There is an aspartate in this target that deserves our attention first. It sits in a strand with a phenylalanine on either side, an acidic side chain in greasy company, and a binder that lands here has to deal with both characters at once. The target is a bacterial calcium-binding protein, or possibly one domain of it. Everything I describe, structures and outcomes alike, is computed; nothing has been measured.

Here is the target chain: MIEEATVDAYNDEEQASGFLTMIQDHLPCSFTALVVGEPVQVVGFDFGEPYETIVMAVCRRKGKRYKINVTTLEWPGPPPQGAEWIEAYRAWLRGT

And here is the starting binder, a small helical protein: PPLLERILERLVEENLLPPKFYYPVKVTVRRYIRKHKLTSEEAKEAIFEIAEKYIRRHAELYGVSEEEAERRIREMREFIERQ

Co-folded model of the target and the binder:
Amino acid sequence: MIEEATVDAYNDEEQASGFLTMIQDHLPCSFTALVVGEPVQVVGFDFGEPYETIVMAVCRRKGKRYKINVTTLEWPGPPPQGAEWIEAYRAWLRGT
Amino acid sequence: PPLLERILERLVEENLLPPKFYYPVKVTVRRYIRKHKLTSEEAKEAIFEIAEKYIRRHAELYGVSEEEAERRIREMREFIERQ
Repeated sequence: MIEEATVDAYNDEEQASGFLTMIQDHLPCSFTALVVGEPVQVVGFDFGEPYETIVMAVCRRKGKRYKINVTTLEWPGPPPQGAEWIEAYRAWLRGT
Repeated sequence: PPLLERILERLVEENLLPPKFYYPVKVTVRRYIRKHKLTSEEAKEAIFEIAEKYIRRHAELYGVSEEEAERRIREMREFIERQ
């Protein structure tokens, strides 16, 4: 999974973008997750601002939108479809 | 390839592509060019199509107006066509 996400990616920024793309493509829109025990709706994924190459979850809670490091997400039940790509991202971060 | 990086750097410089999309678009287009063995002209079209996808996704996530998103996409297409 790490190898697939980082194909044709030759530095950390390019490799992080590979994980962003895989996560965007494989985790379906809108699902519930936990952030420090609080339920939120994850509505998408993006990089941090303005020049950060850190994969963020775009979340909505009580009508407000905010970004949080994607590695903070926990699952209230079974993991969402594509969650293995977030685990691959965690593994890549540990090796870099 | 030098053409891909040059076009993307100019798009960011001209405020046509948000800086945070530079690396995702670059890597995605690079993979597409390699997989399909694209010519330079085909690569320019791929750059536009992939960058457009990121601009539209951003507009949806953050509530950017349809008018503003379409203006940016139009300006970007015109810029790429001149490259």

That aspartate is the target's Asp46. In the starting model, the binder reaches it with Lys20 from helix 2 and Tyr62 from helix 3. Nearby, binder Leu61 lies against the target's Val43 and Val58. Further along helix 2, binder Lys26, Arg30 and Arg34 face the target's acidic Glu14 and Asp8. We now change residues a few at a time, always on the best design so far.

The first variant is H58R + L61I, both in the binder's helix 3. His58 has no steady contact with the target; Leu61 rests against Val43 and Val58. The variant's affinity is estimated to be far lower than that of the best design so far, which stays as it was. Arg58 still finds no steady partner. Ile61 touches Gly44 and Val58, but Tyr62 next door loses Asp46 and Arg65. That loss may be the cost of reshaping the greasy contact beside it.

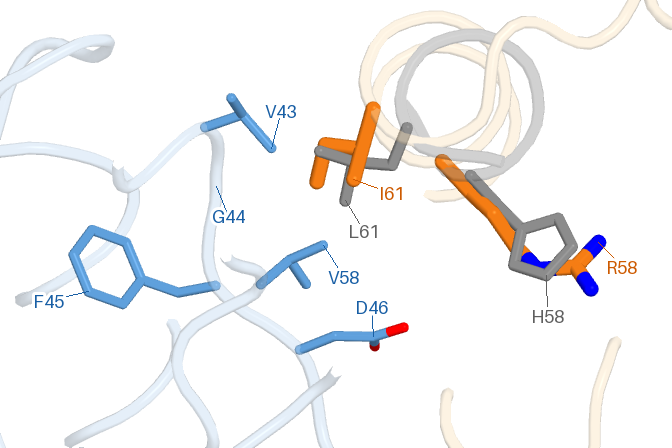
H58R and L61I in close-up, with the old side chains gray, the new ones orange, and the target's Val43, Gly44, Phe45, Asp46 and Val58 blue. Throughout, dashed lines are the polar contacts of just the one model drawn; the text counts only contacts that most of the models share.

Next, R34M + Y54E + Y62W. Binder Arg34 forms a salt bridge with the target's Asp8, Tyr54 hydrogen-bonds to Thr21, and Tyr62 hydrogen-bonds to Asp46 while lying against Arg65. Given these replacements, the model expects binding that is severely diminished. It offers no trustworthy placement for the variant, so there are no new contacts to read. One plausible factor is that methionine cannot replace arginine's charge opposite Asp8, but the three changes cannot be separated.

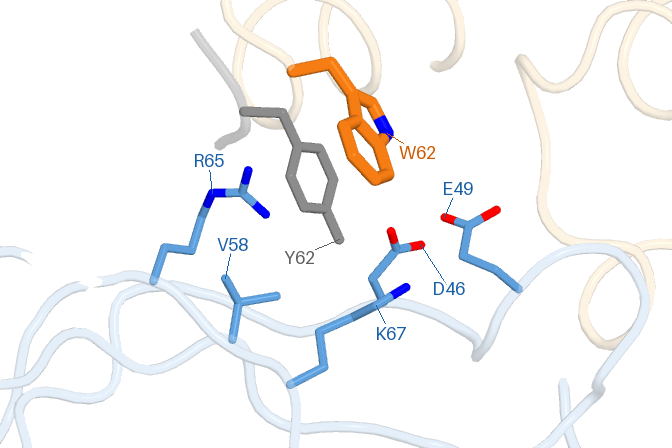
Y62W laid onto the earlier design's pose, near the target's Asp46, Glu49, Val58, Arg65 and Lys67.

Now Y23D + P24S + Y54A. On helix 2, binder Tyr23 lies against the target's Glu13 and Glu14, and its backbone hydrogen-bonds to Ser17. Pro24 touches Ser17 and Phe47; Tyr54 again holds Thr21. This variant is predicted to lose a great deal of affinity for the target. Its binding pose is too uncertain to interpret. Still, Y23D would put a negative charge where the old residue met two glutamates, and repulsion is a reasonable suspicion.

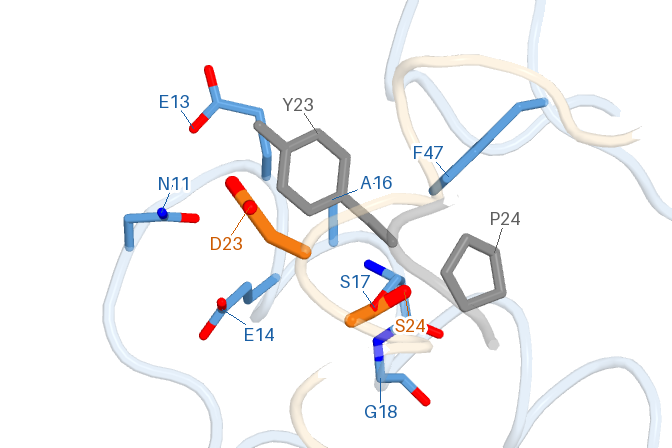
Y23D and P24S laid onto the earlier design's pose, with the target's Asn11, Glu13, Glu14, Ala16, Ser17, Gly18 and Phe47.

The following variant is R34L + Y62D. It replaces the arginine that pairs with the target's Asp8 and the tyrosine that bonds to Asp46 and rests on Arg65. Its affinity is estimated to be far lower than that of the best design so far. Leu34 still touches Asp8, without the salt bridge. Asp62 now sits near Asp46, acid facing acid, and Leu61 loses Val43. The likely trouble is that like charge, though the lost arginine may contribute.

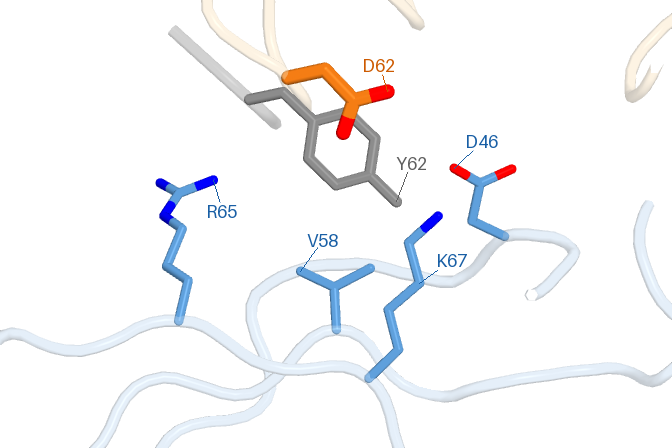
Y62D in close-up, with the target's Asp46, Val58, Arg65 and Lys67.

Let's keep Tyr62 and try F21Y + R34N. Binder Phe21 only grazes the target's Asp46, while Arg34 has its salt bridge with Asp8. Given these replacements, the model expects binding that is essentially unaltered, so the best design so far stays. Tyr21 hydrogen-bonds to Asp46, and Asn34 hydrogen-bonds to Asp8. Lys20 gains a backbone-to-backbone bond with Pro50, and Leu61 trades Val43 for Asp46, while Tyr23 loses its bond to Ser17. Perhaps the new polar contacts offset the lost salt bridge.

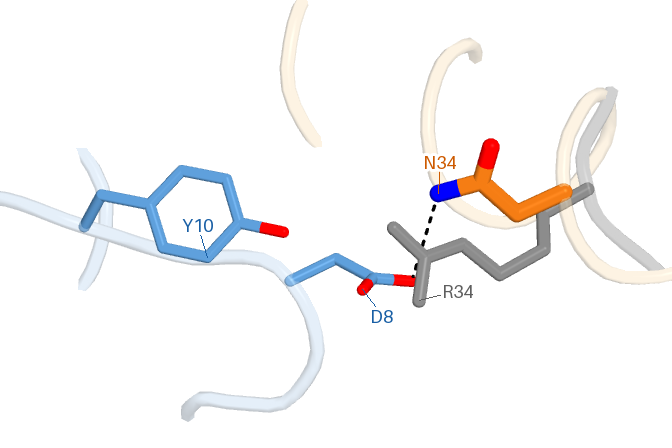
R34N in close-up, beside the target's Asp8 and Tyr10.

Next comes K20W + L61W. Binder Lys20 makes salt bridges with the target's Asp46 and Glu49, but also sits close to the positive charge of Lys67. Leu61 fills in against Val43 and Val58. This variant is predicted to lose affinity heavily. Trp20 rests on Pro50 instead. Trp61 spreads over Gln24, Gly44 and Phe45 and bonds to the backbone of Val43. Tyr62 swaps Asp46 and Arg65 for Lys67. My inference is that two bulky rings disturb the neighborhood of Asp46, despite the contacts they make.

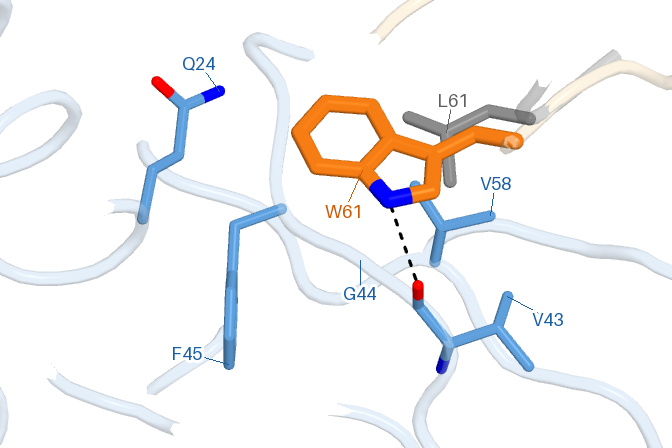
L61W in close-up, with the target's Gln24, Val43, Gly44, Phe45 and Val58.

Then K26I + R34Q + K53M. All three old binder residues carry positive charge toward target acids: Lys26 pairs with Glu14, Arg34 with Asp8, and Lys53, on helix 3, with Asp25. The affinity of this variant is estimated to be far lower than that of the best design so far. The model cannot settle where the variant sits. Stripping three positive charges from an interface that meets acids is a likely burden, but we cannot say which loss matters most.

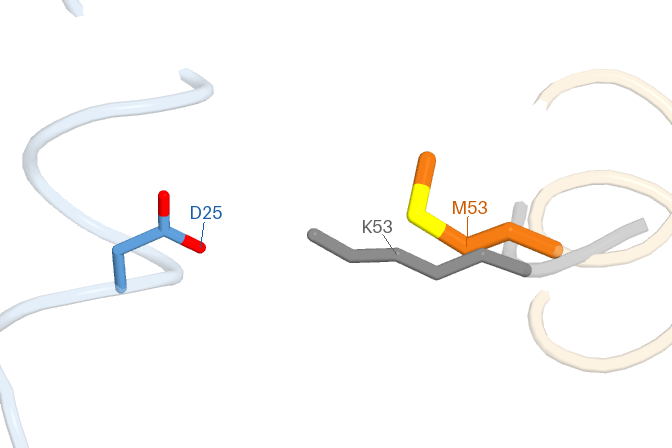
K53M laid onto the earlier design's pose, near the target's Asp25.

Staying on helix 2, we take K26H + V27Y. Lys26 pairs with the target's Glu14, and Val27 lies against that same glutamate. Given these replacements, the model expects binding that is greatly diminished. No dependable pose comes back. Histidine is a less reliable positive charge than lysine, which may weaken the pairing with Glu14, and the larger Tyr27 could add crowding.

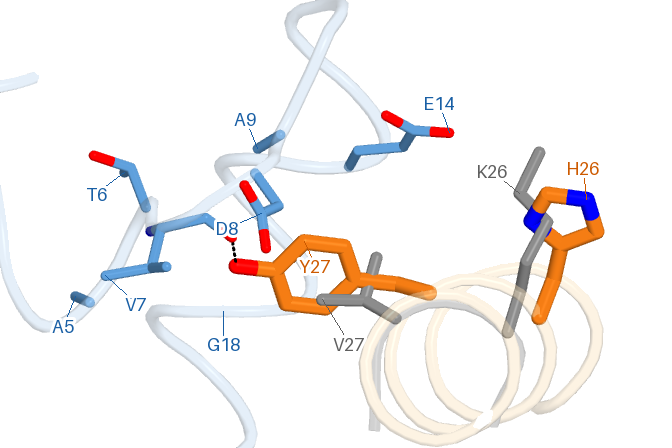
K26H and V27Y in close-up, with the target's Ala5, Thr6, Val7, Asp8, Ala9, Glu14 and Gly18.

Now P2S + K20N + E52K. Pro2, in a loop, and Glu52, on helix 3, have no steady target contact. Lys20 is the residue we met between Asp46, Glu49 and Lys67. This variant is predicted to gain affinity for the target. It becomes the best design so far, and all three replacements carry forward. Asn20 gives up the salt bridges but hydrogen-bonds to Asp46 and to the backbone of Phe47. Tyr62 now also bonds to Lys67. Removing a positive charge near Lys67 may help; Ser2 and Lys52 still touch nothing steadily, yet their share remains untested.

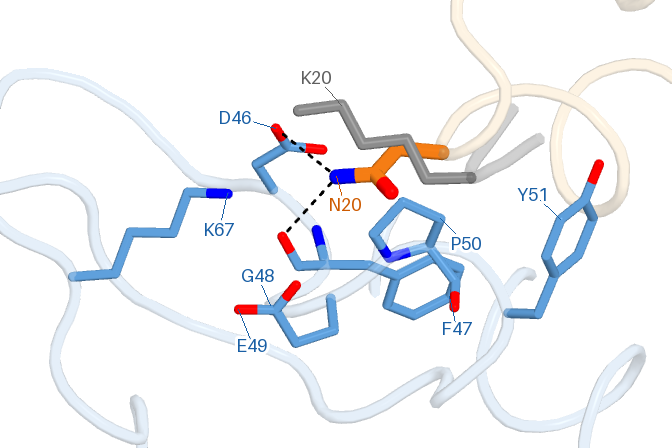
K20N in close-up, with the target's Asp46, Phe47, Gly48, Glu49, Pro50, Tyr51 and Lys67.

On this new background, we try P24W + R34H + Y62K. Binder Pro24 touches the target's Ser17 and Phe47, Arg34 pairs with Asp8, and Tyr62 bonds to Asp46 and Lys67 while resting on Arg65. The affinity is estimated to be far lower than that of the best design so far. Again the variant's placement is unreliable. A lysine at position 62 would bring positive charge toward Arg65 and Lys67, a possible penalty, but bulk at position 24 is changed at the same time.

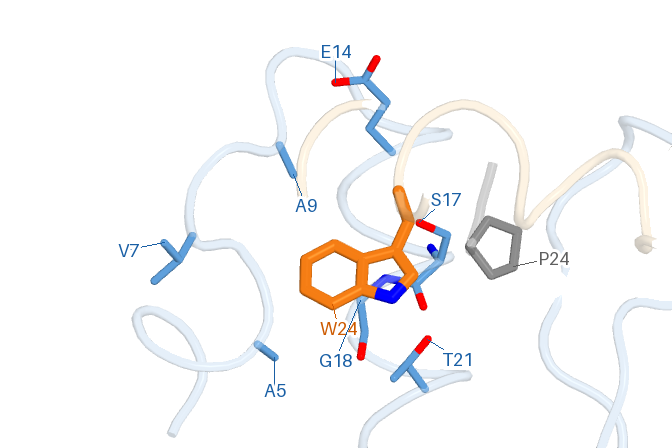
P24W laid onto the earlier design's pose, with the target's Ala5, Val7, Ala9, Glu14, Ser17, Gly18 and Thr21.

Next, F21L + K26Y + R57M. Phe21 brushes the target's Gln24 and Asp46, Lys26 pairs with Glu14, and Arg57, on helix 3, hydrogen-bonds to Gln24 and forms a salt bridge with Asp25. Given these replacements, the model expects binding that is much diminished. It gives no pose we can lean on. Two positive charges facing acids disappear together, which is the simplest suspicion.

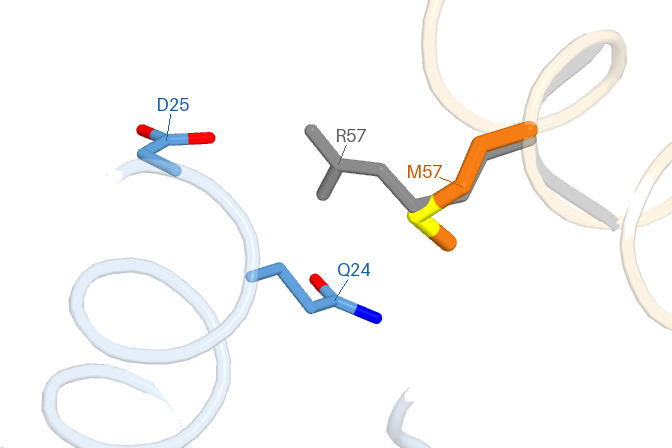
R57M laid onto the earlier design's pose, near the target's Gln24 and Asp25.

The next variant is R31T + Y54G. Binder Arg31, on helix 2, hydrogen-bonds to the backbone of the target's Ala5 and Val7 and lies along Val7 and Asp8. Tyr54 bonds to Thr21. The variant is predicted to lose affinity by a wide margin. Its new contacts cannot be read with confidence. Both replacements are much smaller than what they replace, so lost reach toward the target is a fair guess.

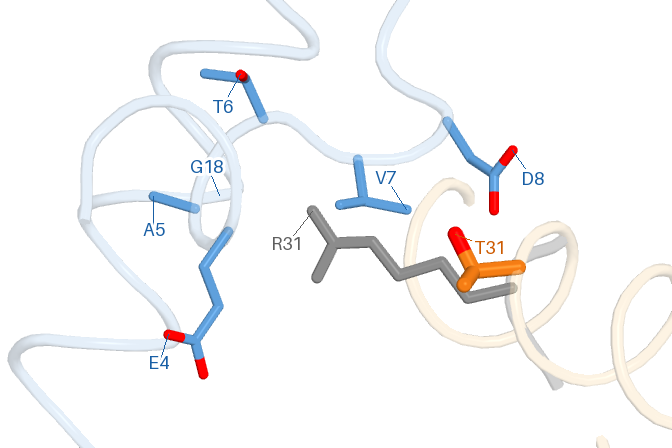
R31T laid onto the earlier design's pose, with the target's Glu4, Ala5, Thr6, Val7, Asp8 and Gly18.

Back to the aspartate, with V12Q + Y62E. Val12, on helix 1, just grazes the target's Tyr51; Tyr62 holds Asp46 and Lys67 and rests on Arg65. The affinity is estimated to be far lower than that of the best design so far. Gln12 grazes Tyr51 much as before. Glu62 gains a salt bridge with Lys67 and a backbone bond to Arg65, but its negative charge lies close to Asp46. That repulsion probably outweighs the gains. Lys26 also loses its packing against Glu14.

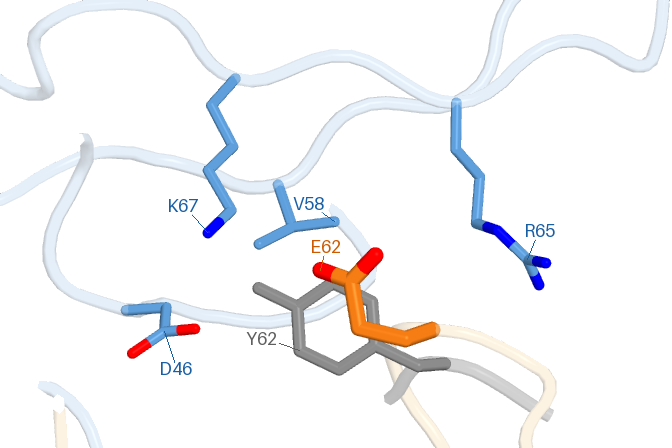
Y62E in close-up, with the target's Asp46, Val58, Arg65 and Lys67.

Now we leave the interface: P1S + E13R. Binder Pro1 is in a loop and binder Glu13 on helix 1, and neither has a steady target contact. Given these replacements, the model expects binding that is improved. The variant becomes the best design so far, with both changes kept. Yet Ser1 and Arg13 make no steady contact either. The contacts do not explain the gain, and we cannot divide it between the two.

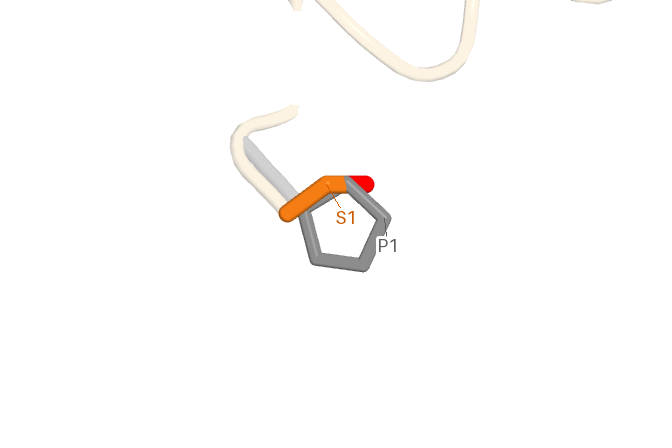
P1S in close-up, with no target residue near enough to be drawn.

Next, A51G + E60R, both on helix 3 and both without steady target contact. The variant is predicted to keep roughly the affinity of the best design so far, which therefore stays unchanged. Gly51 and Arg60 touch nothing steadily. With no direct contact lost or gained, a small net effect is unsurprising.

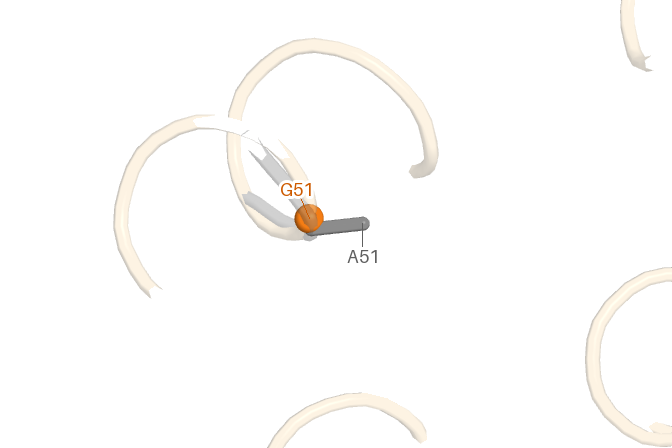
A51G in close-up, with no target residue near enough to be drawn.

Then N15G + I50V + E75G, in a loop, helix 3 and helix 4 of the binder. None of the old residues steadily touches the target. The affinity is estimated to be close to that of the best design so far, and these replacements are not carried forward. The new residues make no steady contact either, in keeping with so little change.

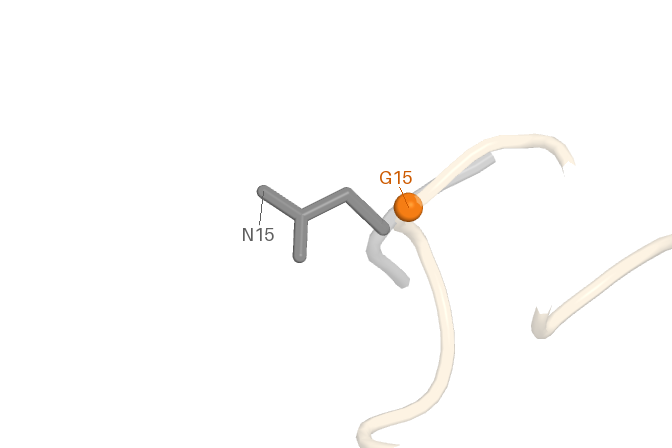
N15G in close-up, with no target residue near enough to be drawn.

So the overall best is the starting design plus P1S, P2S, E13R, K20N and E52K: SSLLERILERLVRENLLPPNFYYPVKVTVRRYIRKHKLTSEEAKEAIFEIAKKYIRRHAELYGVSEEEAERRIREMREFIERQ

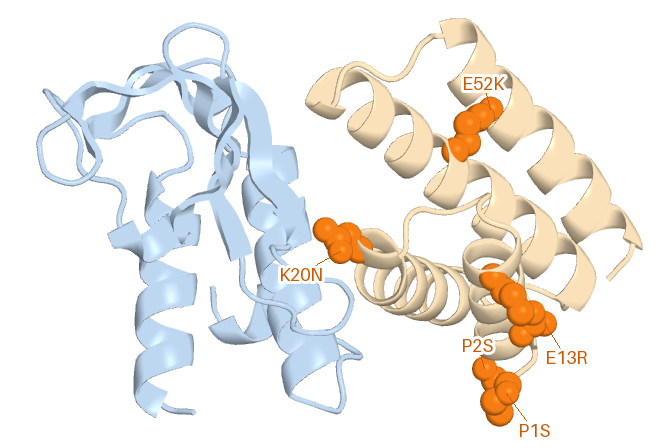
The whole final complex, target pale blue and binder pale orange, with side chains that differ from the start shown as orange spheres.

What does this target want from a binder? Around the target's Asp46, the predictions favor a tyrosine at binder position 62, which also reaches Arg65 and Lys67. Tryptophan, aspartate, lysine and glutamate there all came with large predicted losses, though always alongside other changes. At position 20, they favor a compact polar residue, asparagine, over lysine, again with companions; avoid tryptophan there. Beside it, leucine at 61 suits the greasy patch of Val43 and Val58 better than isoleucine or tryptophan did in their combinations.

Along helix 2, keep positive charge at 26 and 30 toward the target's Glu14, and keep Arg31 near Val7. Position 30 was never varied, so its case rests on contacts alone. Opposite Asp8, arginine at 34 works in the model, and asparagine held level when paired with F21Y, so a polar partner may suffice. Keep Tyr23 and Pro24 by Ser17, and avoid adding acid near Glu13 and Glu14.

On helix 3, the predictions favor Tyr54 by Thr21 and Arg57 by Gln24 and Asp25. Most of these positions were tested only in groups, so treat each as a good bet rather than a proven requirement. And remember P1S + E13R: a predicted gain can come from residues that never steadily touch the target, even when we cannot say why.